# Reading the interface between an antibody Fv and a nucleotidyl transferase domain

The starting design is an antibody Fv sitting against a helical face of a polymerase nucleotidyl transferase domain-containing protein from Bacillota, possibly just one domain of that protein. All structures and effects here come from computation, not experiment.

Target: MCDKTQLDIILRQISDYSKELFGDKFKNIILYGSCARGDYDEESDIDIMIMVDMPKDELYKYRKFITDFCADLDLENNVFLSPKLQSLPFFNEWKNTLPFYQNVIKDGVLYA

Starting design: VH: QVQLVQSGAEVKKPGASVKVSCKASGYDFDYYFMHWVRQAPGQGLEWIGKIIPLLESTHFNQKFEDRATLTVDRSTSTVYMELSSLRSEDTAVYYCAKQTPFYLKYWGQGTTVTVSS VL: DIQMTQSPSSLSASVGDRVTITCRTSGNVGIDLAWYQQKPGKAPKLLIYNANRLADAVPSRFSGSGSGTDYTLTISSLQPEDFATYYCQHSKQYPWTFGGGTKVEIK

The predicted pose of the binder on its target:
């Protein structure tokens, strides 16, 4: 499932696609969850956060672009991607308050 | 099943414009990049540019940027490629192709454009 | 722009032969390389993506290899239906560019 070489290719492809959609507003990809911690199995999702410098309420129209792209990658790679499109302003506002964001900061692995 | 059906052959004089259509079916048209690629007789393939229909965001090969236009009609799931100030060198087969996920997996049948004096 | 140089530009081979086509890039394209087959009067057909991954319904006699700037398409046992022109293409950066093509003729 989380073969390191395959994962690196997938993450770079999502990064490139995100740059096409968001331009300079795309910031980075963060791998989190079991794949980031190294405690995954064959059935584990690949949890990724796509950080975009855009207000949360403007970001929702882009979700289908990301989920469709990731679904196509799932089919081609036989994996289970779980993308989360994340507003950078919202993340920064709440990162010291919300346990989920604190866990992402603690355990997440940054990919460009 | 993904299907891309292009408009018919065109014959044009130098200096004219041509507008080629590509009607898509079998997928969520708004959410995928559509690319345009051409092939001059006996030559290789040349990338022209791309559009993402919902956003109408485009990116062109610099060679074509001043003469090529990509537009959409989302109600008919159709992309249009227009090339202006035609020259004999623009004689080619023009293809639309759907990006899936990062490669050109599905292609239209091609549209022959002939530019002659 | 990243230039794509294919060799040979054409070749003739017999059914059953091993055929090797090379693609050399002017810059590092990593795994962002695809191979297409095009038969006369038809649109290109994707054969290989990510440099070495076989596209759906493509026979296993086709394989891709290479990395960085040097790539190879191999047909392990040429069949009559493999008469076509083959193109490499990179998607590393814009513009996307294609190789000049390799025409494979069956003797």
């Amino acid at each position: 499932m989380c073969d390191k070489t395959q994962l690196d290719i997938i993450l770079r492809q999502i990064s490139d696609y995100s740059k096409e959609l968001f331009g300079d507003k795309f910031k980075n990809i963060i791998l989190y969850g079991s794949c980031a911690r190294g405690d995954y199995d064959e059935e584990s999702d690949i949890d990724i956060m796509i950080m975009v410098d855009m207000p949360k309420d403007e970001l929702y129209k882009y979700r289908k672009f990301i989920t469709d792209f990731c679904a196509d990658l799932d089919l081609e790679n036989n994996v289970f991607l779980s993308p989360k499109l994340q507003s950078l302003p919202f993340f920064n506002e709440w990162k010291n308050t919300l346990p989920f964001y604190q866990n992402v900061i603690k355990d997440g692995v940054l990919y460009a | 099943q993904v299907q891309l059906v292009q408009s018919g052959a065109e014959v044009k004089k130098p200096g004219a414009s041509v507008k080629v259509s590509c009607k898509a079916s079998g997928y969520d048209f708004d959410y995928y990049f559509m690319h345009w690629v051409r092939q001059a007789p006996g030559q290789g393939l040349e990338w022209i540019g791309k559009i993402i229909p919902l956003l109408e965001s485009t990116h062109f090969n610099q060679k074509f940027e001043d003469r090529a236009t990509l537009t959409v009609d989302r109600s008919t799931s159709t992309v249009y490629m227009e090339l202006s100030s035609l020259r004999s060198e623009d004689t080619a087969v023009y293809y639309c192709a759907k990006q899936t996920p990062f490669y050109l997996k599905y292609w239209g049948q091609g549209t022959t454009v002939t530019v002659s004096s | 722009d990243i230039q794509m140089t294919q060799s040979p530009s054409s070749l003739s081979a017999s059914v059953g032969d091993r055929v090797t086509i090379t693609c050399r890039t002017s810059g590092n394209v990593g795994i962002d390389l695809a191979w297409y087959q095009q038969k006369p009067g038809k649109a290109p057909k994707l054969l290989i993506y990510n440099a070495n991954r076989l596209a759906d319904a493509v026979p296993s006699r086709f394989s891709g290899s290479g990395s960085g700037t040097d790539y190879t398409l191999t047909i392990s046992s040429l069949q009559p239906e493999d008469f076509a022109t083959y193109y490499c293409q990179h998607s590393k950066q814009y513009p996307w560019t294609f190789g000049g093509g390799t025409k494979v003729e069956i003797k």

Binder residues carry H: or L: for heavy or light chain, while target residues have no prefix. Numbering is sequential along each chain.

CDR-H1 and CDR-H2 gather around the target's Phe65, and CDR-H3 lies across Tyr17, Phe69 and Leu73. Salt bridges join H:Asp28 to Lys64, H:Lys50 to Glu20 and L:Asp32 to Arg12. Each round alters the incumbent, the best design so far, and is judged against it.

## Round 1: H:D28P and H:D30Y

H:Asp28 pairs with Lys64, though it also sits near the like-charged Asp68. H:Asp30 only grazes Phe65. The variant's predicted grip on the target is far looser than before, so the starting design stays.

Proline still touches Lys64 but cannot form the salt bridge, and the tyrosine gains no real purchase on Phe65. Lost charge pairing or a constrained loop could outweigh a new hydrogen bond from L:Tyr94 to Glu20.

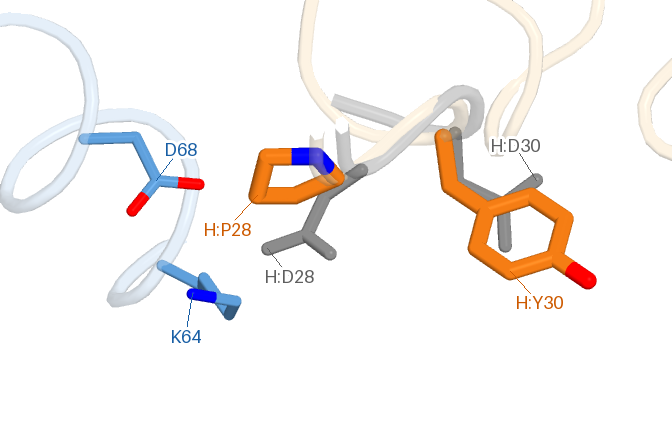
H:D28P and H:D30Y near Lys64 and Asp68, with old side chains in gray, new ones in orange and target residues in blue. Each close-up shows one of several predicted models, with close polar atoms joined by dashes; the text follows the consensus of the predictions, so the two can differ.

## Round 2: H:Y31D and L:Y94Q

H:Tyr31 rests against Lys64 and Phe65, and L:Tyr94 against Glu20. With these changes, modelled binding suffers, and the incumbent stands.

The aspartate keeps the tyrosine's neighbours and bridges to Lys64, but it comes close to Asp68, and H:Asp28 packs less against the lysine. The glutamine hardly reaches Glu20. The new salt bridge apparently does not repay the repulsion and the loss of both rings.

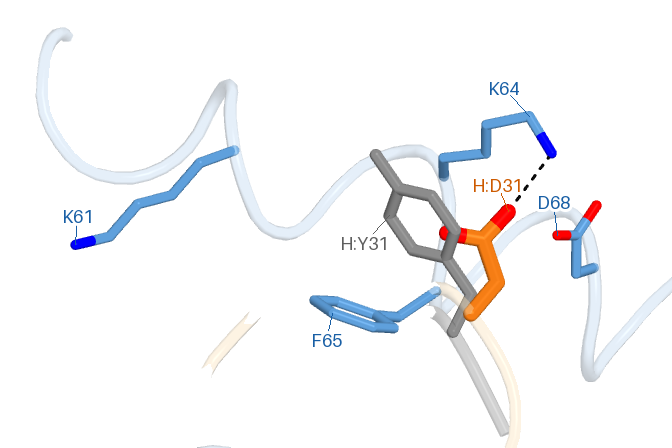
H:Y31D beside Lys61, Lys64, Phe65 and Asp68.

## Round 3: H:Y31I and H:L55F

H:Tyr31 lies on Lys64 and Phe65, while H:Leu55 covers Tyr62 and Phe65. The pair is predicted to leave the binder holding the target much less tightly, and is dropped.

No reliable binding pose emerges, so there are no new contacts to read. Both replacements are hydrophobic, which suggests that shape also matters around Phe65.

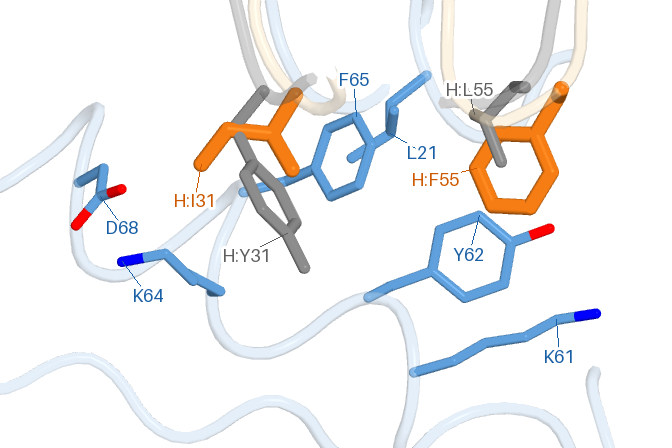
H:Y31I and H:L55F among Leu21, Lys61, Tyr62, Lys64, Phe65 and Asp68.

## Round 4: H:P101L and L:I31T

H:Pro101 meets Phe69, Leu73 and Glu76, and L:Ile31 touches Ile9. It would seem that these changes leave predicted affinity higher, and both enter the incumbent.

Leucine keeps the proline's partners and adds Asp72, plausibly filling this partly hydrophobic surface better. Threonine trades Ile9 for a hydrogen bond to Arg12. Meanwhile, H:Phe33 loses Tyr17 and L:Asn50 loses its hydrogen bond to Gln13. Neither change can take the credit alone.

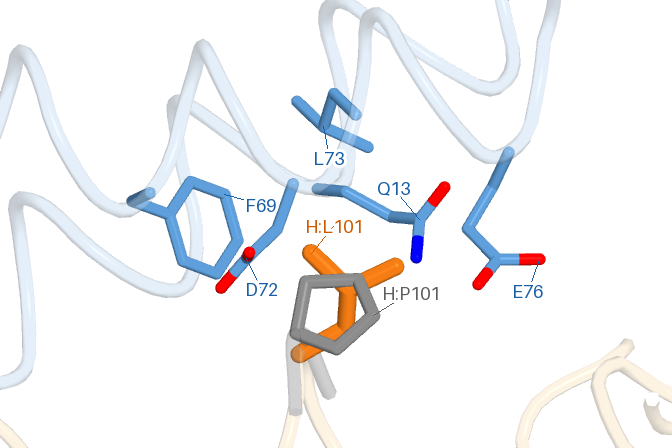
H:P101L with Gln13, Phe69, Asp72, Leu73 and Glu76.

## Round 5: H:Y31G and L:Y49E

H:Tyr31 leans on Lys64 and Phe65, and the framework residue L:Tyr49 on Glu76. In this variant, the binder's computed hold is much weaker, so neither change is kept.

Glycine merely brushes the target, and the glutamate puts a negative charge beside Glu76. L:Arg53 forms a salt bridge with Glu76 while giving up its hydrogen bond to Asn77. Lost packing and charge repulsion probably both contribute.

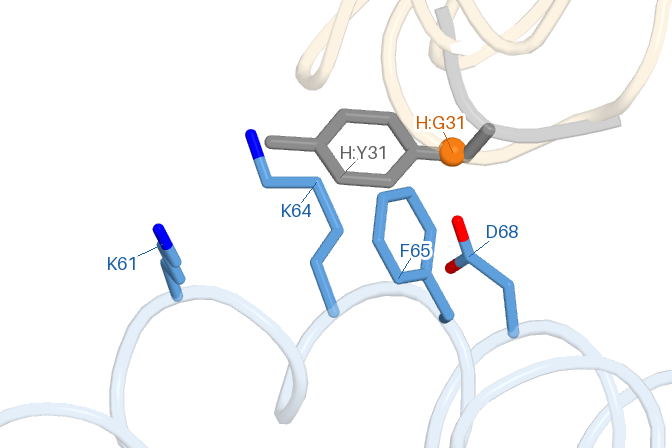
H:Y31G near Lys61, Lys64, Phe65 and Asp68.

## Round 6: H:Y31S and L:D32F

These replace the tyrosine over Lys64 and Phe65 and the aspartate that pairs with Arg12 near Asp16. The variant's modelled grip is far looser than before, and the incumbent remains.

The complex cannot be placed with confidence. Serine offers little packing surface, and phenylalanine cannot form a salt bridge. Every replacement of H:Tyr31 has accompanied a loss, though always alongside another change.

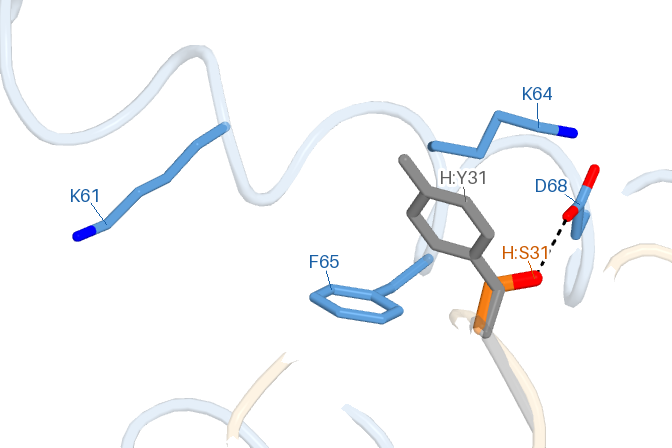
H:Y31S with Lys61, Lys64, Phe65 and Asp68.

## Round 7: H:D30E and L:Y49G

H:Asp30 skims Phe65, and L:Tyr49 lies against Glu76. Here predicted binding is essentially unaffected, and the incumbent is retained.

The glutamate is as peripheral as the aspartate, and the glycine makes no lasting contact. The ring of L:Tyr49 therefore looks dispensable, so round 5's loss more likely came from the added charge or the missing H:Tyr31.

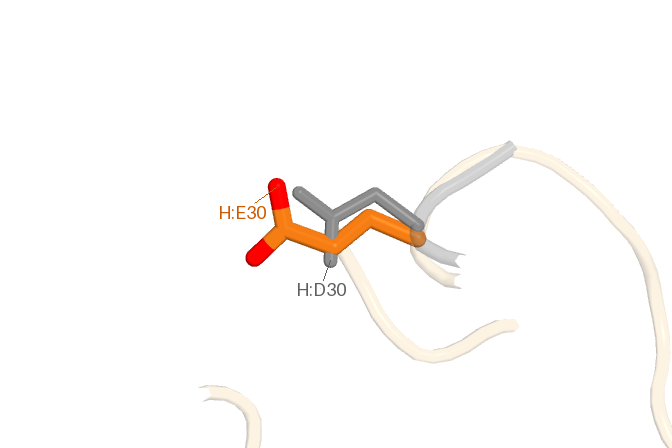
H:D30E, with no target residue near enough to draw.

## Round 8: H:Y103L and L:T31I

H:Tyr103 has no persistent target contact, while L:Thr31 hydrogen-bonds to Arg12. The pair is expected to leave the binder attached more tightly, and both changes are carried forward.

The restored L:Ile31 meets Ile9 again, H:Phe33 regains Tyr17, and L:Asp32 is no longer close to Asp16, although L:Arg53 loses its bond to Asn77. H:Leu103 makes no steady contact either, so any effect is presumably indirect, perhaps through loop shape. The reversion hints that leucine drove round 4's gain, without proving it.

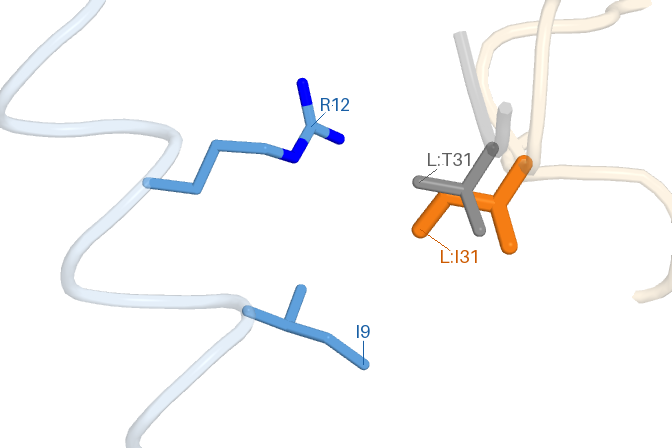
L:T31I beside Ile9 and Arg12.

## Round 9: H:L55G and H:F102I

H:Leu55 covers Tyr62 and Phe65, and H:Phe102 nestles among Gln13, Asp16, Tyr17 and Phe69. It would seem that these changes leave computed affinity much lower, and they are set aside.

No dependable pose is found. Both remove hydrophobic surface facing target aromatics, so either could be responsible.

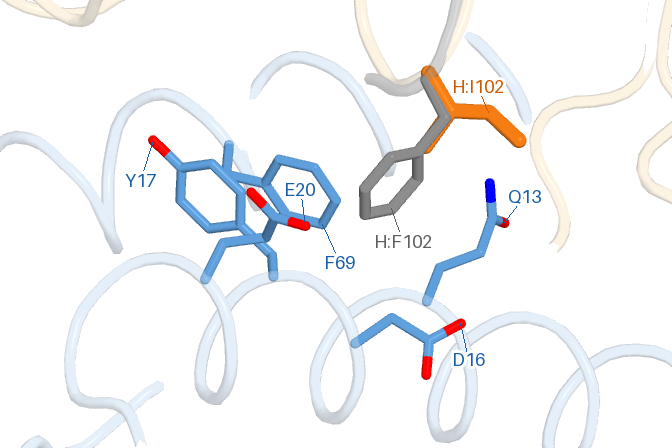
H:F102I laid onto the earlier design's pose, with Gln13, Asp16, Tyr17, Glu20 and Phe69.

## Round 10: H:Q99R

H:Gln99, in CDR-H3, does not consistently touch the target. In the H:Q99R variant, the binder's predicted hold is stronger, and it becomes the incumbent.

Arginine reaches Glu20 and forms a salt bridge, joining H:Lys50. As this change comes alone, the gain is its own. The charge pairing likely outweighs the packing lost between H:Phe33 and Tyr17 and between L:Tyr94 and Glu20.

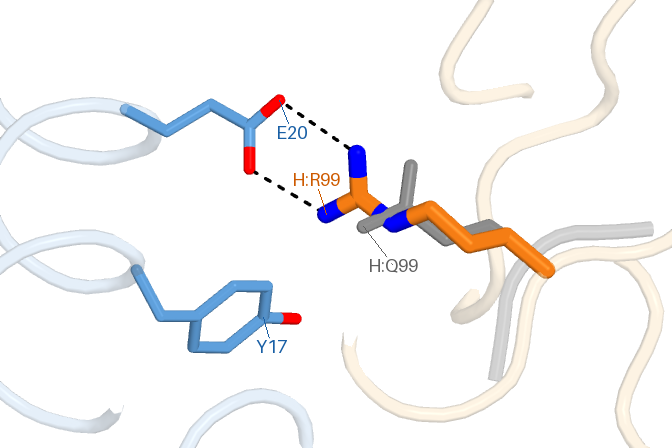
H:Q99R with Tyr17 and Glu20.

## Round 11: H:I52Y

H:Ile52 sits against Phe65. The H:I52Y variant's computed grip is far looser than before, so isoleucine stays.

The model yields no trustworthy pose. A long, hydroxyl-bearing ring may simply not fit where a compact aliphatic side chain meets Phe65.

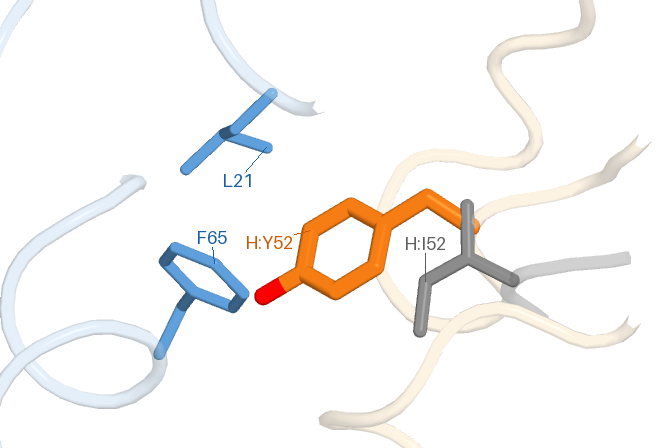
H:I52Y near Leu21 and Phe65.

## Round 12: H:K105N

H:Lys105, also in CDR-H3, makes no regular contact with the target. With H:K105N, predicted binding suffers badly, and the lysine is kept.

The pose becomes uncertain, and direct contacts do not explain why. The lysine might support the loop, or offer longer-range attraction to the acidic surface around Glu76.

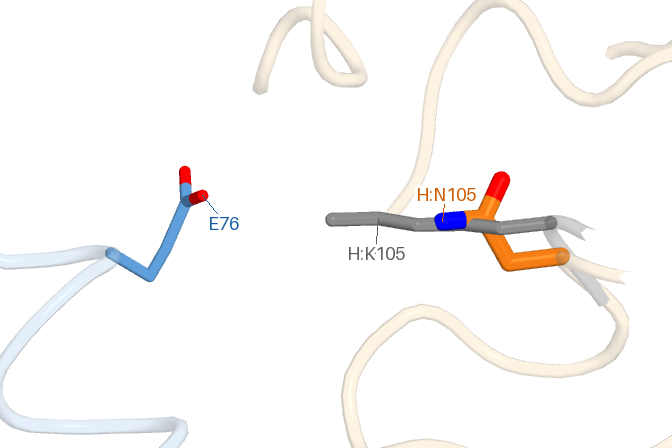
H:K105N and the target's Glu76.

## Round 13: H:D28Q and H:I52D

H:Asp28 bridges to Lys64, and H:Ile52 abuts Phe65. The model expects these changes to leave the binder holding on much less tightly, and neither is adopted.

No convincing pose results. Glutamine gives up the charge pairing, as proline did, while aspartate sets a charge against an aromatic ring. Together with round 11, this suggests that H:Ile52 suits its site in both size and polarity.

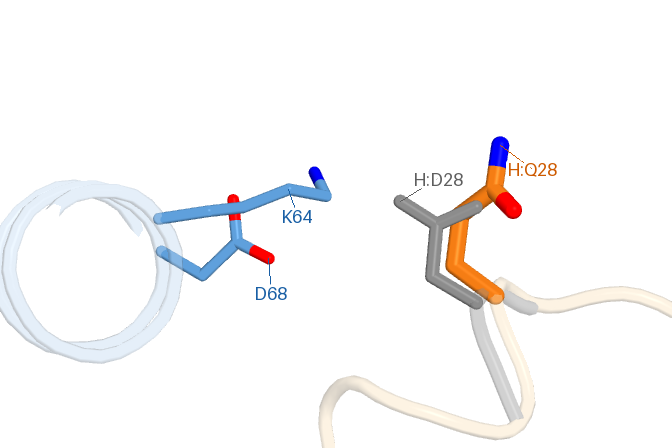
H:D28Q laid onto the earlier design's pose, near Lys64 and Asp68.

## Round 14: L:D32E

L:Asp32 forms a salt bridge with Arg12. It would seem that L:D32E leaves modelled affinity far lower, so aspartate remains.

The binder can no longer be positioned reliably, although its charge is unchanged. The extra methylene may spoil the geometry with Arg12 or push the carboxylate toward Asp16.

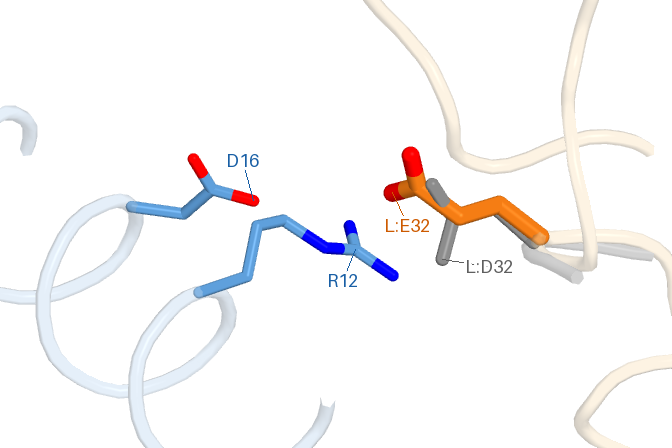
L:D32E laid onto the earlier design's pose, with Arg12 and Asp16.

## Round 15: H:L55A and L:D32S

H:Leu55 lies over Tyr62 and Phe65, and L:Asp32 pairs with Arg12. In this variant, the binder's predicted hold is much weaker, and the incumbent stands.

Neither small side chain keeps a steady contact, the pose shifts, and H:Phe102 loses Gln13. The likely cause is the joint removal of a hydrophobic anchor and a charged one.

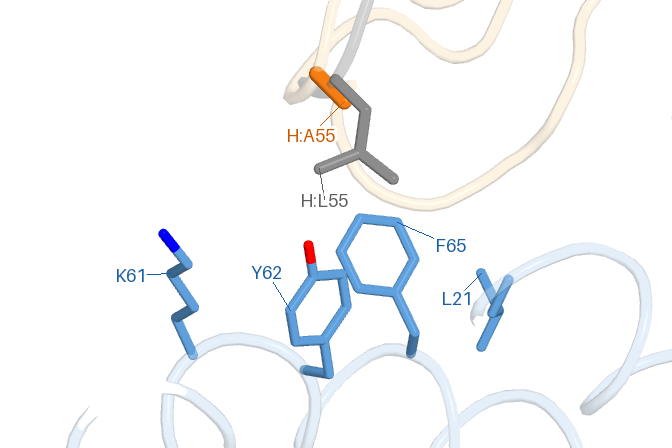
H:L55A with Leu21, Lys61, Tyr62 and Phe65.

## The resulting design

The best design is the one from round 10, which differs from the start by H:Q99R, H:P101L and H:Y103L, all in CDR-H3. Its interface is modelled with confidence, and its predicted binding is far better than the starting design's.

Final design: VH: QVQLVQSGAEVKKPGASVKVSCKASGYDFDYYFMHWVRQAPGQGLEWIGKIIPLLESTHFNQKFEDRATLTVDRSTSTVYMELSSLRSEDTAVYYCAKRTLFLLKYWGQGTTVTVSS VL: DIQMTQSPSSLSASVGDRVTITCRTSGNVGIDLAWYQQKPGKAPKLLIYNANRLADAVPSRFSGSGSGTDYTLTISSLQPEDFATYYCQHSKQYPWTFGGGTKVEIK

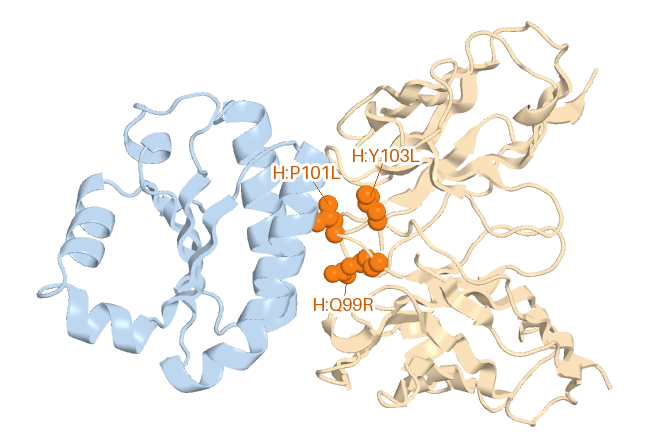
The whole final complex, with the target in pale blue, the binder in pale orange and side chains that differ from the start as orange spheres.

## What this target wants

Around Tyr62 and Phe65, the predictions favor the close-fitting cluster of H:Tyr31, H:Ile52, H:Leu54 and H:Leu55. Around Tyr17, Phe69 and Leu73, they favor H:Leu101 and the aromatic H:Phe102, with H:Leu103 away from the contact surface and L:Ile31 over Ile9. Much of this evidence comes from paired changes, and H:Leu54 is untested.

They also favor complementary charges of the right reach: H:Arg99 alongside H:Lys50 at Glu20, H:Asp28 at Lys64 and, specifically, the short L:Asp32 at Arg12. H:Lys105 is worth keeping despite its lack of steady contact, whereas the ring of L:Tyr49 appears optional.

The predictions argue against shrinking or enlarging the side chains around Phe65, lengthening or neutralizing L:Asp32, and adding acidic groups beside Asp68 or Glu76.